# Redesigning an antibody Fv against FlhD

The target is the flagellar transcriptional activator FlhD from Pseudomonadota.

Target sequence: MTGQGDIFDAIAEFNRAYLVLAQRILRIDYEQGKRQLGISDAIAASIDALTLDQIDELAAGGELVCEFRAENAPGRA

Starting heavy (HC) and light (LC) chains, each numbered sequentially: VH: QVQLQESGPGLVKPSQTLSLTCSFSGFSLLGYLLPLGWIRQPSGKGLEWLAYITGRDNAYYNPSLKSRLTISKDTSKNQVSLKITSVTAADTAVYFCARLAKRYFKYWGQGTLVTVSS VL: DIQMTQSTSSLSASVGDRVTITCRASQRISKRLAWYQQKPGKAVKLLIYYASKLQSGVPSRFSGSGSGTDYTLTISSLQQEDFATYFCQQYYSLPLTFGQGTKLEIK

Structure prediction before any mutation:
Amino acid sequence: MTGQGDIFDAIAEFNRAYLVLAQRILRIDYEQGKRQLGISDAIAASIDALTLDQIDELAAGGELVCEFRAENAPGRA
Amino acid sequence: QVQLQESGPGLVKPSQTLSLTCSFSGFSLLGYLLPLGWIRQPSGKGLEWLAYITGRDNAYYNPSLKSRLTISKDTSKNQVSLKITSVTAADTAVYFCARLAKRYFKYWGQGTLVTVSS
Amino acid sequence: DIQMTQSTSSLSASVGDRVTITCRASQRISKRLAWYQQKPGKAVKLLIYYASKLQSGVPSRFSGSGSGTDYTLTISSLQQEDFATYFCQQYYSLPLTFGQGTKLEIK
């Protein structure tokens, strides 16, 4: 990667893969999927309802859509 | 699809604070996770990016106006707000909100005119 | 800051013409360039992103090209509804910056 634009493309690629996986996990076993993903009921329901077009829009937001769980979070920056 | 609507005061006196609100509709997750920003256009002139705010509430500002700008988000109301302090006649413009994808502006509102005049 | 220059502020053409609008960046922007159409009384419309990718719903007569610092928007067969002002915008780095615009007038 050689510039800021490359980082945004890489983030979008990761986010898309994450959202597709998250949706698949929830559709296999919703309650276990929530635990594996570390997400609330509200977020899980929203992810489960996403269309492919909506996944693409969320993916392009410029920030990772996931984060480390609280017990593993790095210190403040 | 995605609908954006700006709301503003129309007329503001010099030295006052200009407050703008962008209301958005559509899927709730998209509404609060996607970045939204502000662009302005003085009459007969070009476009100037002002600020955007992300789903994680990280705010980014045009450095030429940074000390005067505050962008914030109220996800419970599907709204993003922009404040510009200490306005002058140079702040007279049409103000647009727009939704970003990878820092380009994918969907734009219709714009709202704000005039700074005594 | 990356300055975006549209050297032509106004351009006249006839329906059916091929029109090319140019945009130059003050440094390389790795195709992180978007094109917008603005008509009076209407919302600004995204036409092109990543220099050459056509936004959904945009007619195929619009195309974009370029790399490095030099970018173009082309309308292959100008229509009555294409008469508007066209802006380029770089999104390679902050601050986000626009060209000053090219007004396309129909003869």

All structures and outcomes come from comparing computer predictions, not from measurement.

## Design 1

Problem: HC Leu34 rests against target Glu57 and Leu58; LC Tyr92 grazes target Gly3–Gly5. Is HC p.Leu34Lys/LC p.Tyr92Ser predicted to out-bind the current lead, the starting Fv?

Solution: No, it falls far short. No reliable pose emerges. Lysine may suit the nonpolar contact poorly, but either replacement could be responsible.

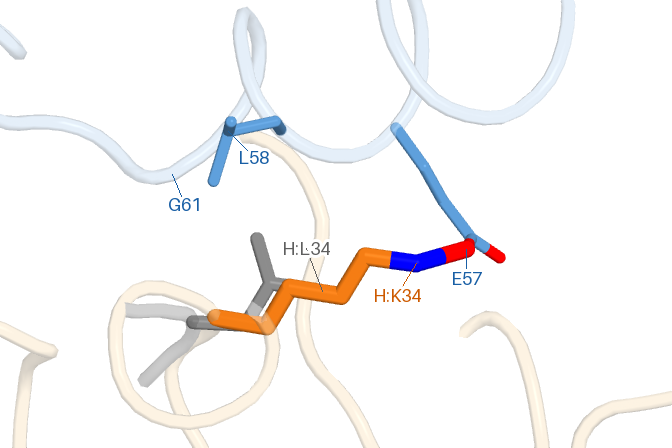
HC p.Leu34Lys (old side chain gray, new orange) with target Glu57, Leu58 and Gly61 (blue). The close-ups each come from a single predicted structure, whose polar contacts are dashed; some don't hold up in repeat predictions, and the text doesn't count them.

## Design 2

Problem: HC Arg56 hydrogen-bonds with target Glu63, Leu64 and Cys66 and salt-bridges Glu67; LC Leu94 brushes target Gln4. True or false: HC p.Arg56Asn/LC p.Leu94Ser improves on the current lead's predicted binding.

Solution: False; it is about the same. Asn56 holds only target Glu63, while the Ser94 backbone bonds to target Gln4. New contacts from LC Tyr92 and HC Lys102 may offset any loss.

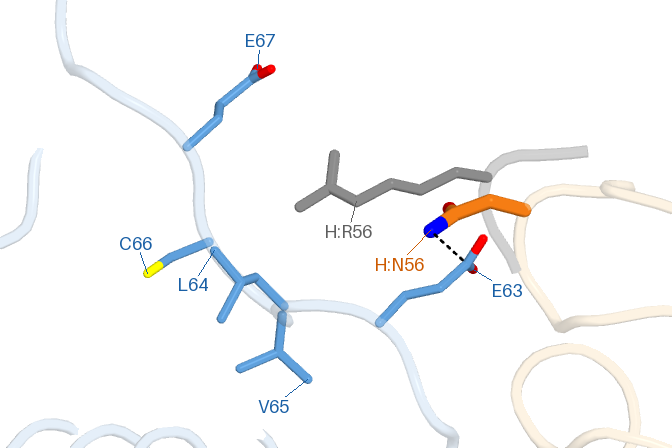
HC p.Arg56Asn with target Glu63–Glu67.

## Design 3

Problem: HC Arg103 hydrogen-bonds to target Gln4 and leans on Phe8; HC Lys106 salt-bridges target Glu57. True or false: HC p.Arg103Tyr/HC p.Lys106Asn changes predicted binding very little.

Solution: False; it deteriorates. Tyr103 meets target Phe8 and Gly62, and LC Tyr92 gains hydrogen bonds, but Asn106 has no lasting partner. The lost salt bridge is a plausible cause, though not isolated.

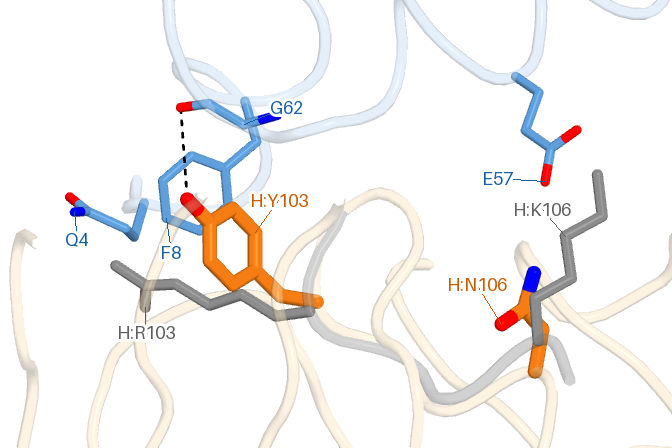
HC p.Arg103Tyr/HC p.Lys106Asn with target Gln4, Phe8, Glu57 and Gly62.

## Design 4

Problem: HC Arg56 reaches along the target from Glu63 to Glu67. How does HC p.Arg56His compare with the current lead in predicted affinity?

Solution: It matches closely. His56 touches and hydrogen-bonds to target Glu63 alone, suggesting that arginine's more distant contacts are dispensable.

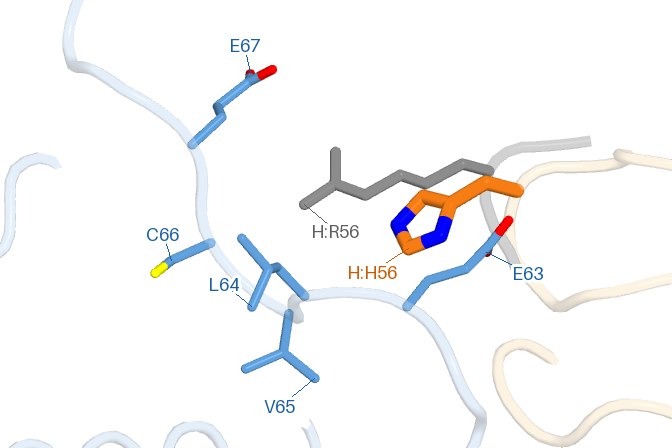
HC p.Arg56His with target Glu63–Glu67.

## Design 5

Problem: HC Thr54 hydrogen-bonds to target Glu63, and HC Tyr107 to target Glu57. Does HC p.Thr54His/HC p.Tyr107Lys gain or lose predicted affinity?

Solution: It loses heavily. The Fv cannot be placed with confidence, so contacts offer no explanation. One or both hydroxyls may matter as donors to these glutamates.

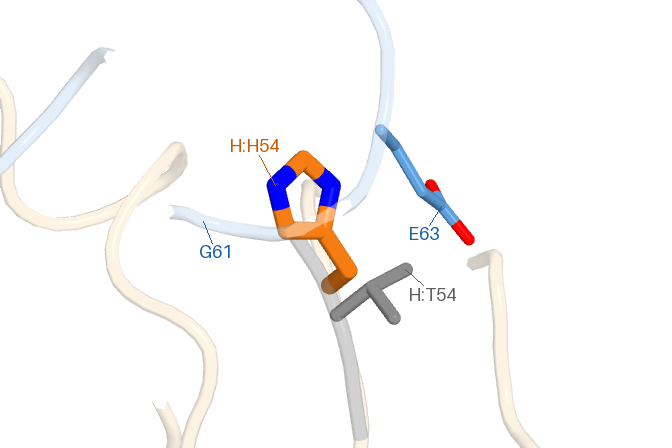
HC p.Thr54His with target Gly61 and Glu63.

## Design 6

Problem: LC Tyr92 skims target Gly3–Gly5. Can LC p.Tyr92Arg out-bind the current lead in the model?

Solution: No, it ties. Arg92 settles against target Gly3, which offers little surface and no complementary charge, probably explaining the tie.

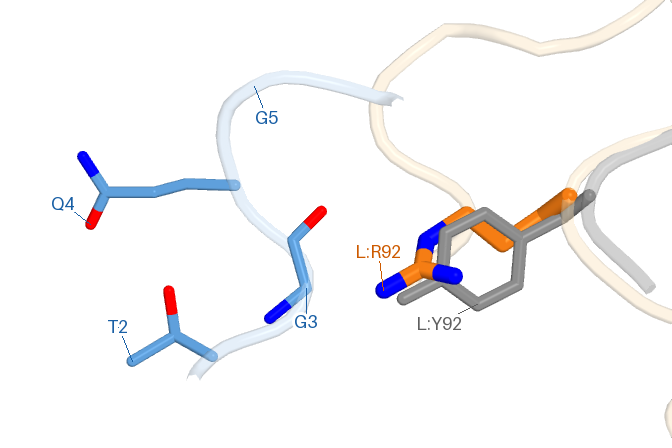
LC p.Tyr92Arg with target Thr2–Gly5.

## Design 7

Problem: HC Leu33 lies against target Leu58. True or false: relative to the current lead, HC p.Leu33Met is expected to favor binding.

Solution: False; predicted binding is essentially unaffected. Met33 keeps the contact, although HC Arg56 loses its bond to target Cys66. Either nonpolar side chain seems adequate.

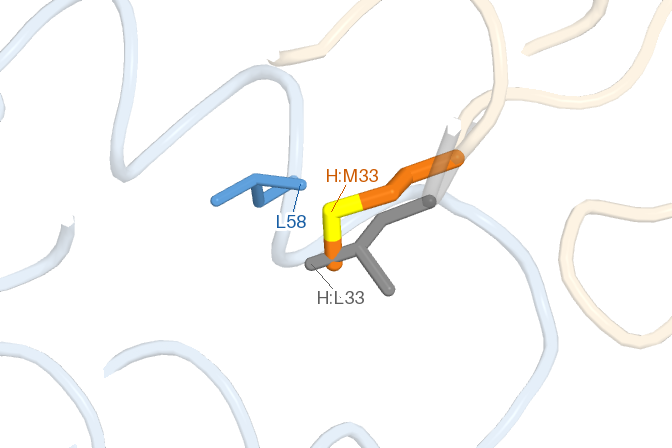
HC p.Leu33Met with target Leu58.

## Design 8

Problem: HC Lys102 salt-bridges target Asp9 and sits against Ala60, sharing a backbone hydrogen bond with it. True or false: HC p.Lys102Tyr hardly changes computed binding.

Solution: False; it worsens. Tyr102 retains the Ala60 interactions and contacts target Phe8 and Ala12, but the salt bridge disappears, as does LC Arg32's packing against target Asp6. Charge pairing apparently outweighs added nonpolar contact here.

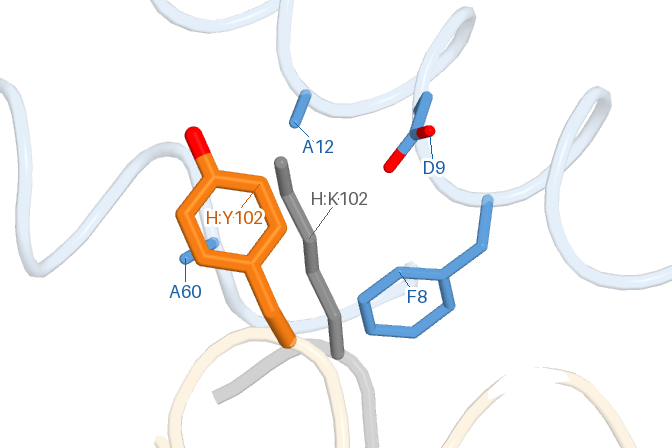
HC p.Lys102Tyr with target Phe8, Asp9, Ala12 and Ala60.

## Design 9

Problem: HC Arg56 and HC Asn58 both hydrogen-bond to target Glu63, with Arg56 also engaging target Leu64, Cys66 and Glu67. How does HC p.Arg56Tyr/HC p.Asn58Arg compare with the current lead in modelled affinity?

Solution: It falls short. Tyr56 rests on Glu63 and Arg58 grazes it, neither forming a hydrogen bond. The tolerated Asn56 and His56 variants kept such bonding, so its loss probably matters, though neither replacement is isolated.

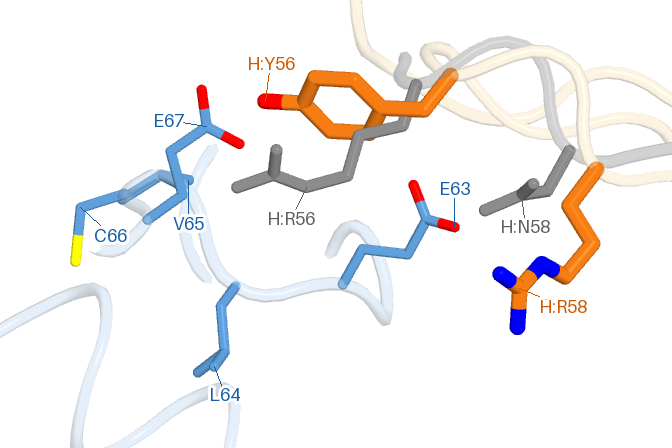
HC p.Arg56Tyr/HC p.Asn58Arg with target Glu63–Glu67.

## Design 10

Problem: HC Leu29 contacts target Ser46 and Leu58. Against the current lead, still the starting Fv, does HC p.Leu29Lys gain or lose predicted affinity?

Solution: It gains, becoming the current lead. Lys29 only brushes target Ser46, but HC Phe27 now meets target Glu57 and Leu58, and HC Leu30 reaches target Leu50. Lysine's preference for solvent may let its nonpolar neighbors seat better.

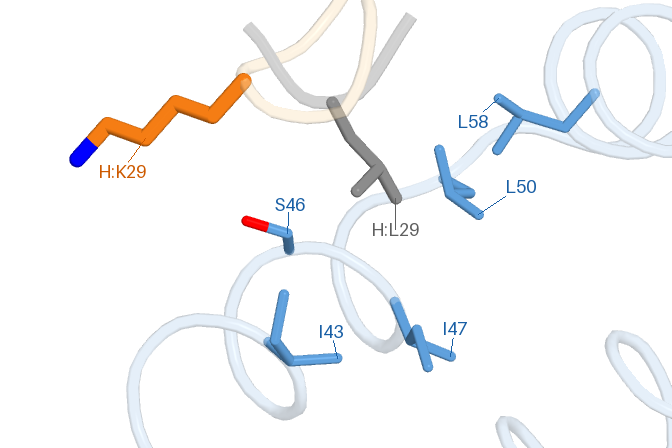
HC p.Leu29Lys with target Ile43, Ser46, Ile47, Leu50 and Leu58.

## Design 11

Problem: LC Tyr50 has only glancing contact with target Asp9. Is LC p.Tyr50Phe predicted to out-bind the current lead?

Solution: No, it ties. Phe50 remains just as peripheral, suggesting that the hydroxyl contributes little.

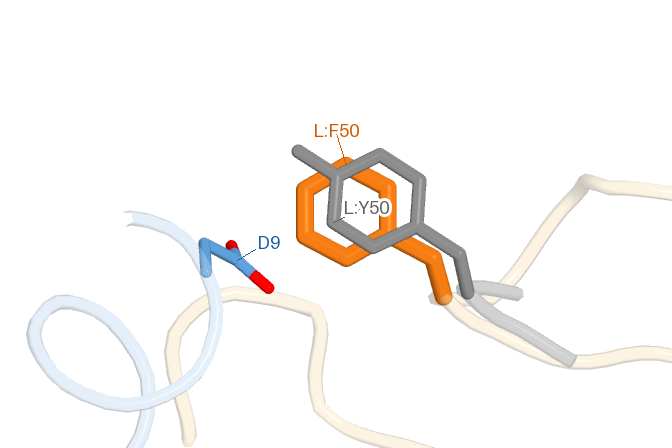
LC p.Tyr50Phe with target Asp9.

## Design 12

Problem: In the current lead, LC Tyr92 rests on target Gly3 and shares a backbone hydrogen bond with Gly5. True or false: LC p.Tyr92Arg favors predicted binding in this background.

Solution: False; it stays about level. Arg92 merely skims target Gly5, so tyrosine's contacts seem to add little.

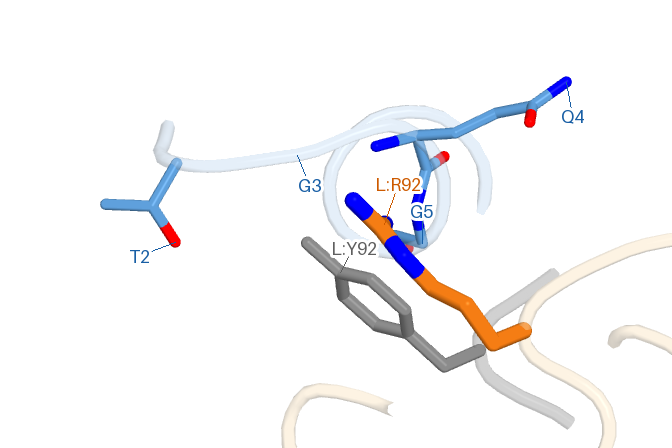
LC p.Tyr92Arg with target Thr2–Gly5.

## Design 13

Problem: HC Arg103 bonds to target Gln4 and touches Phe8; LC Tyr92 engages target Gly3 and Gly5. True or false: HC p.Arg103Met/LC p.Tyr92Gln changes predicted binding very little.

Solution: False; it improves, and both replacements join the current lead. Met103 lies against target Gln4 and Phe8, while Gln92 bonds backbone to backbone with target Gln4 and Gly5. Flexible, nonpolar methionine may suit the aromatic ring, and glutamine may ease backbone pairing, but their contributions cannot be separated.

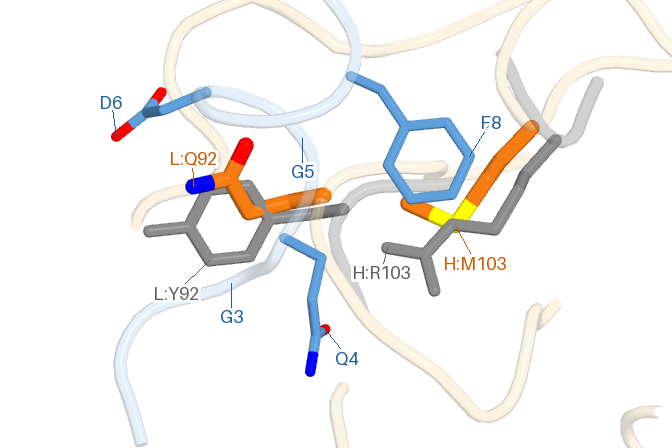
HC p.Arg103Met/LC p.Tyr92Gln with target Gly3–Asp6 and Phe8.

## Design 14

Problem: HC Tyr52 lightly touches target Phe8. How does HC p.Tyr52Leu compare with the current lead in predicted affinity?

Solution: It falls short. Leu52 makes no persistent contact, HC Lys102 shifts from target Phe8 to Ala12, and HC Met103 and LC Gln92 lose interactions with target Gln4. The tyrosine ring may support the neighboring loops.

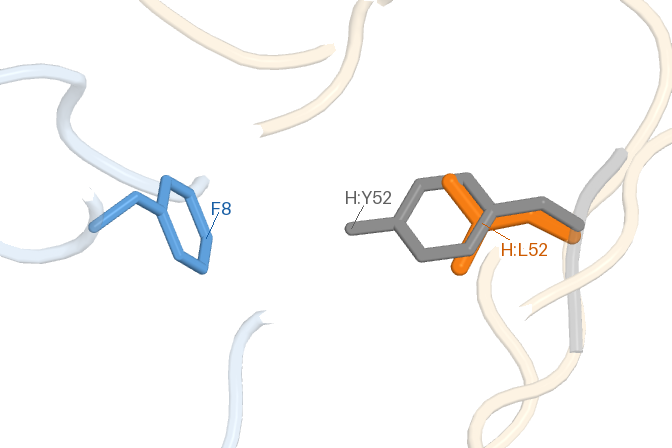
HC p.Tyr52Leu with target Phe8.

## Design 15

Problem: HC Leu36 has no stable target contact; HC Arg56 engages target Glu63, Leu64, Cys66 and Glu67. Does HC p.Leu36Phe/HC p.Arg56His gain or lose predicted affinity?

Solution: It gains, and both replacements are kept. His56 rests against target Glu63, bonding through both backbone and side chain, while Phe36 also lacks steady contact. Histidine alone ties in Design 4, so Phe36 may help by bracing its loop, but the different background leaves that uncertain.

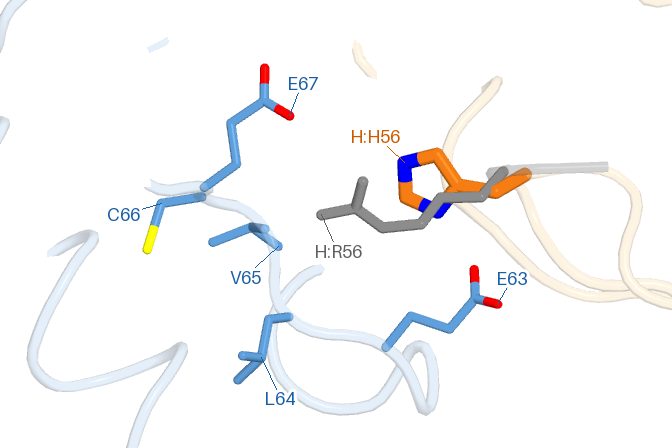
HC p.Arg56His with target Glu63–Glu67.

## The resulting Fv

Design 15 is the best overall, with predicted binding far better than the starting Fv's. It carries HC p.Leu29Lys/HC p.Leu36Phe/HC p.Arg56His/HC p.Arg103Met/LC p.Tyr92Gln.

Final sequence: VH: QVQLQESGPGLVKPSQTLSLTCSFSGFSKLGYLLPFGWIRQPSGKGLEWLAYITGHDNAYYNPSLKSRLTISKDTSKNQVSLKITSVTAADTAVYFCARLAKMYFKYWGQGTLVTVSS VL: DIQMTQSTSSLSASVGDRVTITCRASQRISKRLAWYQQKPGKAVKLLIYYASKLQSGVPSRFSGSGSGTDYTLTISSLQQEDFATYFCQQYQSLPLTFGQGTKLEIK

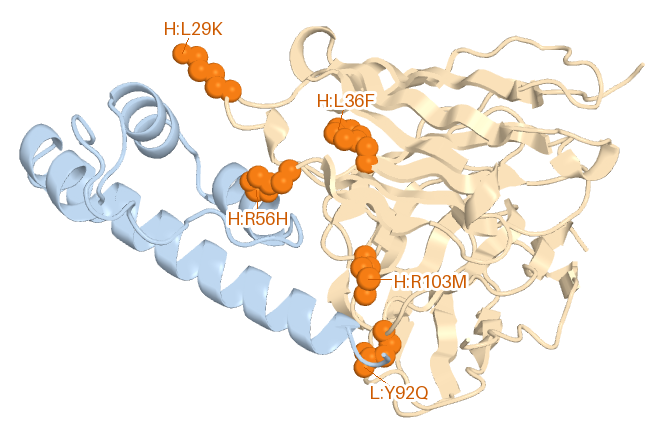
The final complex, with FlhD pale blue, the Fv pale orange and replaced side chains as orange spheres.

## What FlhD wants from a binder

The predictions favor positive charges or hydrogen-bond donors opposite the target's acidic residues. In the final model, HC Lys102 and LC Arg32 pair with target Asp9, and Arg32 also with target Asp6. HC Arg99, Lys106 and Tyr107 hold target Glu57. Target Glu63 takes neutral donors at HC 54, 56 and 58, here threonine, histidine and asparagine.

Nonpolar side chains are favored at HC 30, 33 and 34 around target Leu58, with HC Pro35 against target Gly61. HC Met103 beside target Phe8 is favored together with LC Gln92, whose backbone bonds to target Gly5. Residues with little direct contact also count: the predictions prefer lysine to leucine at HC 29, tyrosine to leucine at HC 52, and possibly phenylalanine at HC 36.

They argue against trading HC Lys102's charge for an aromatic ring. With less certainty, since those replacements come in pairs, they also discourage placing a charge at HC 34 or removing polar bonds to target Glu57 and Glu63.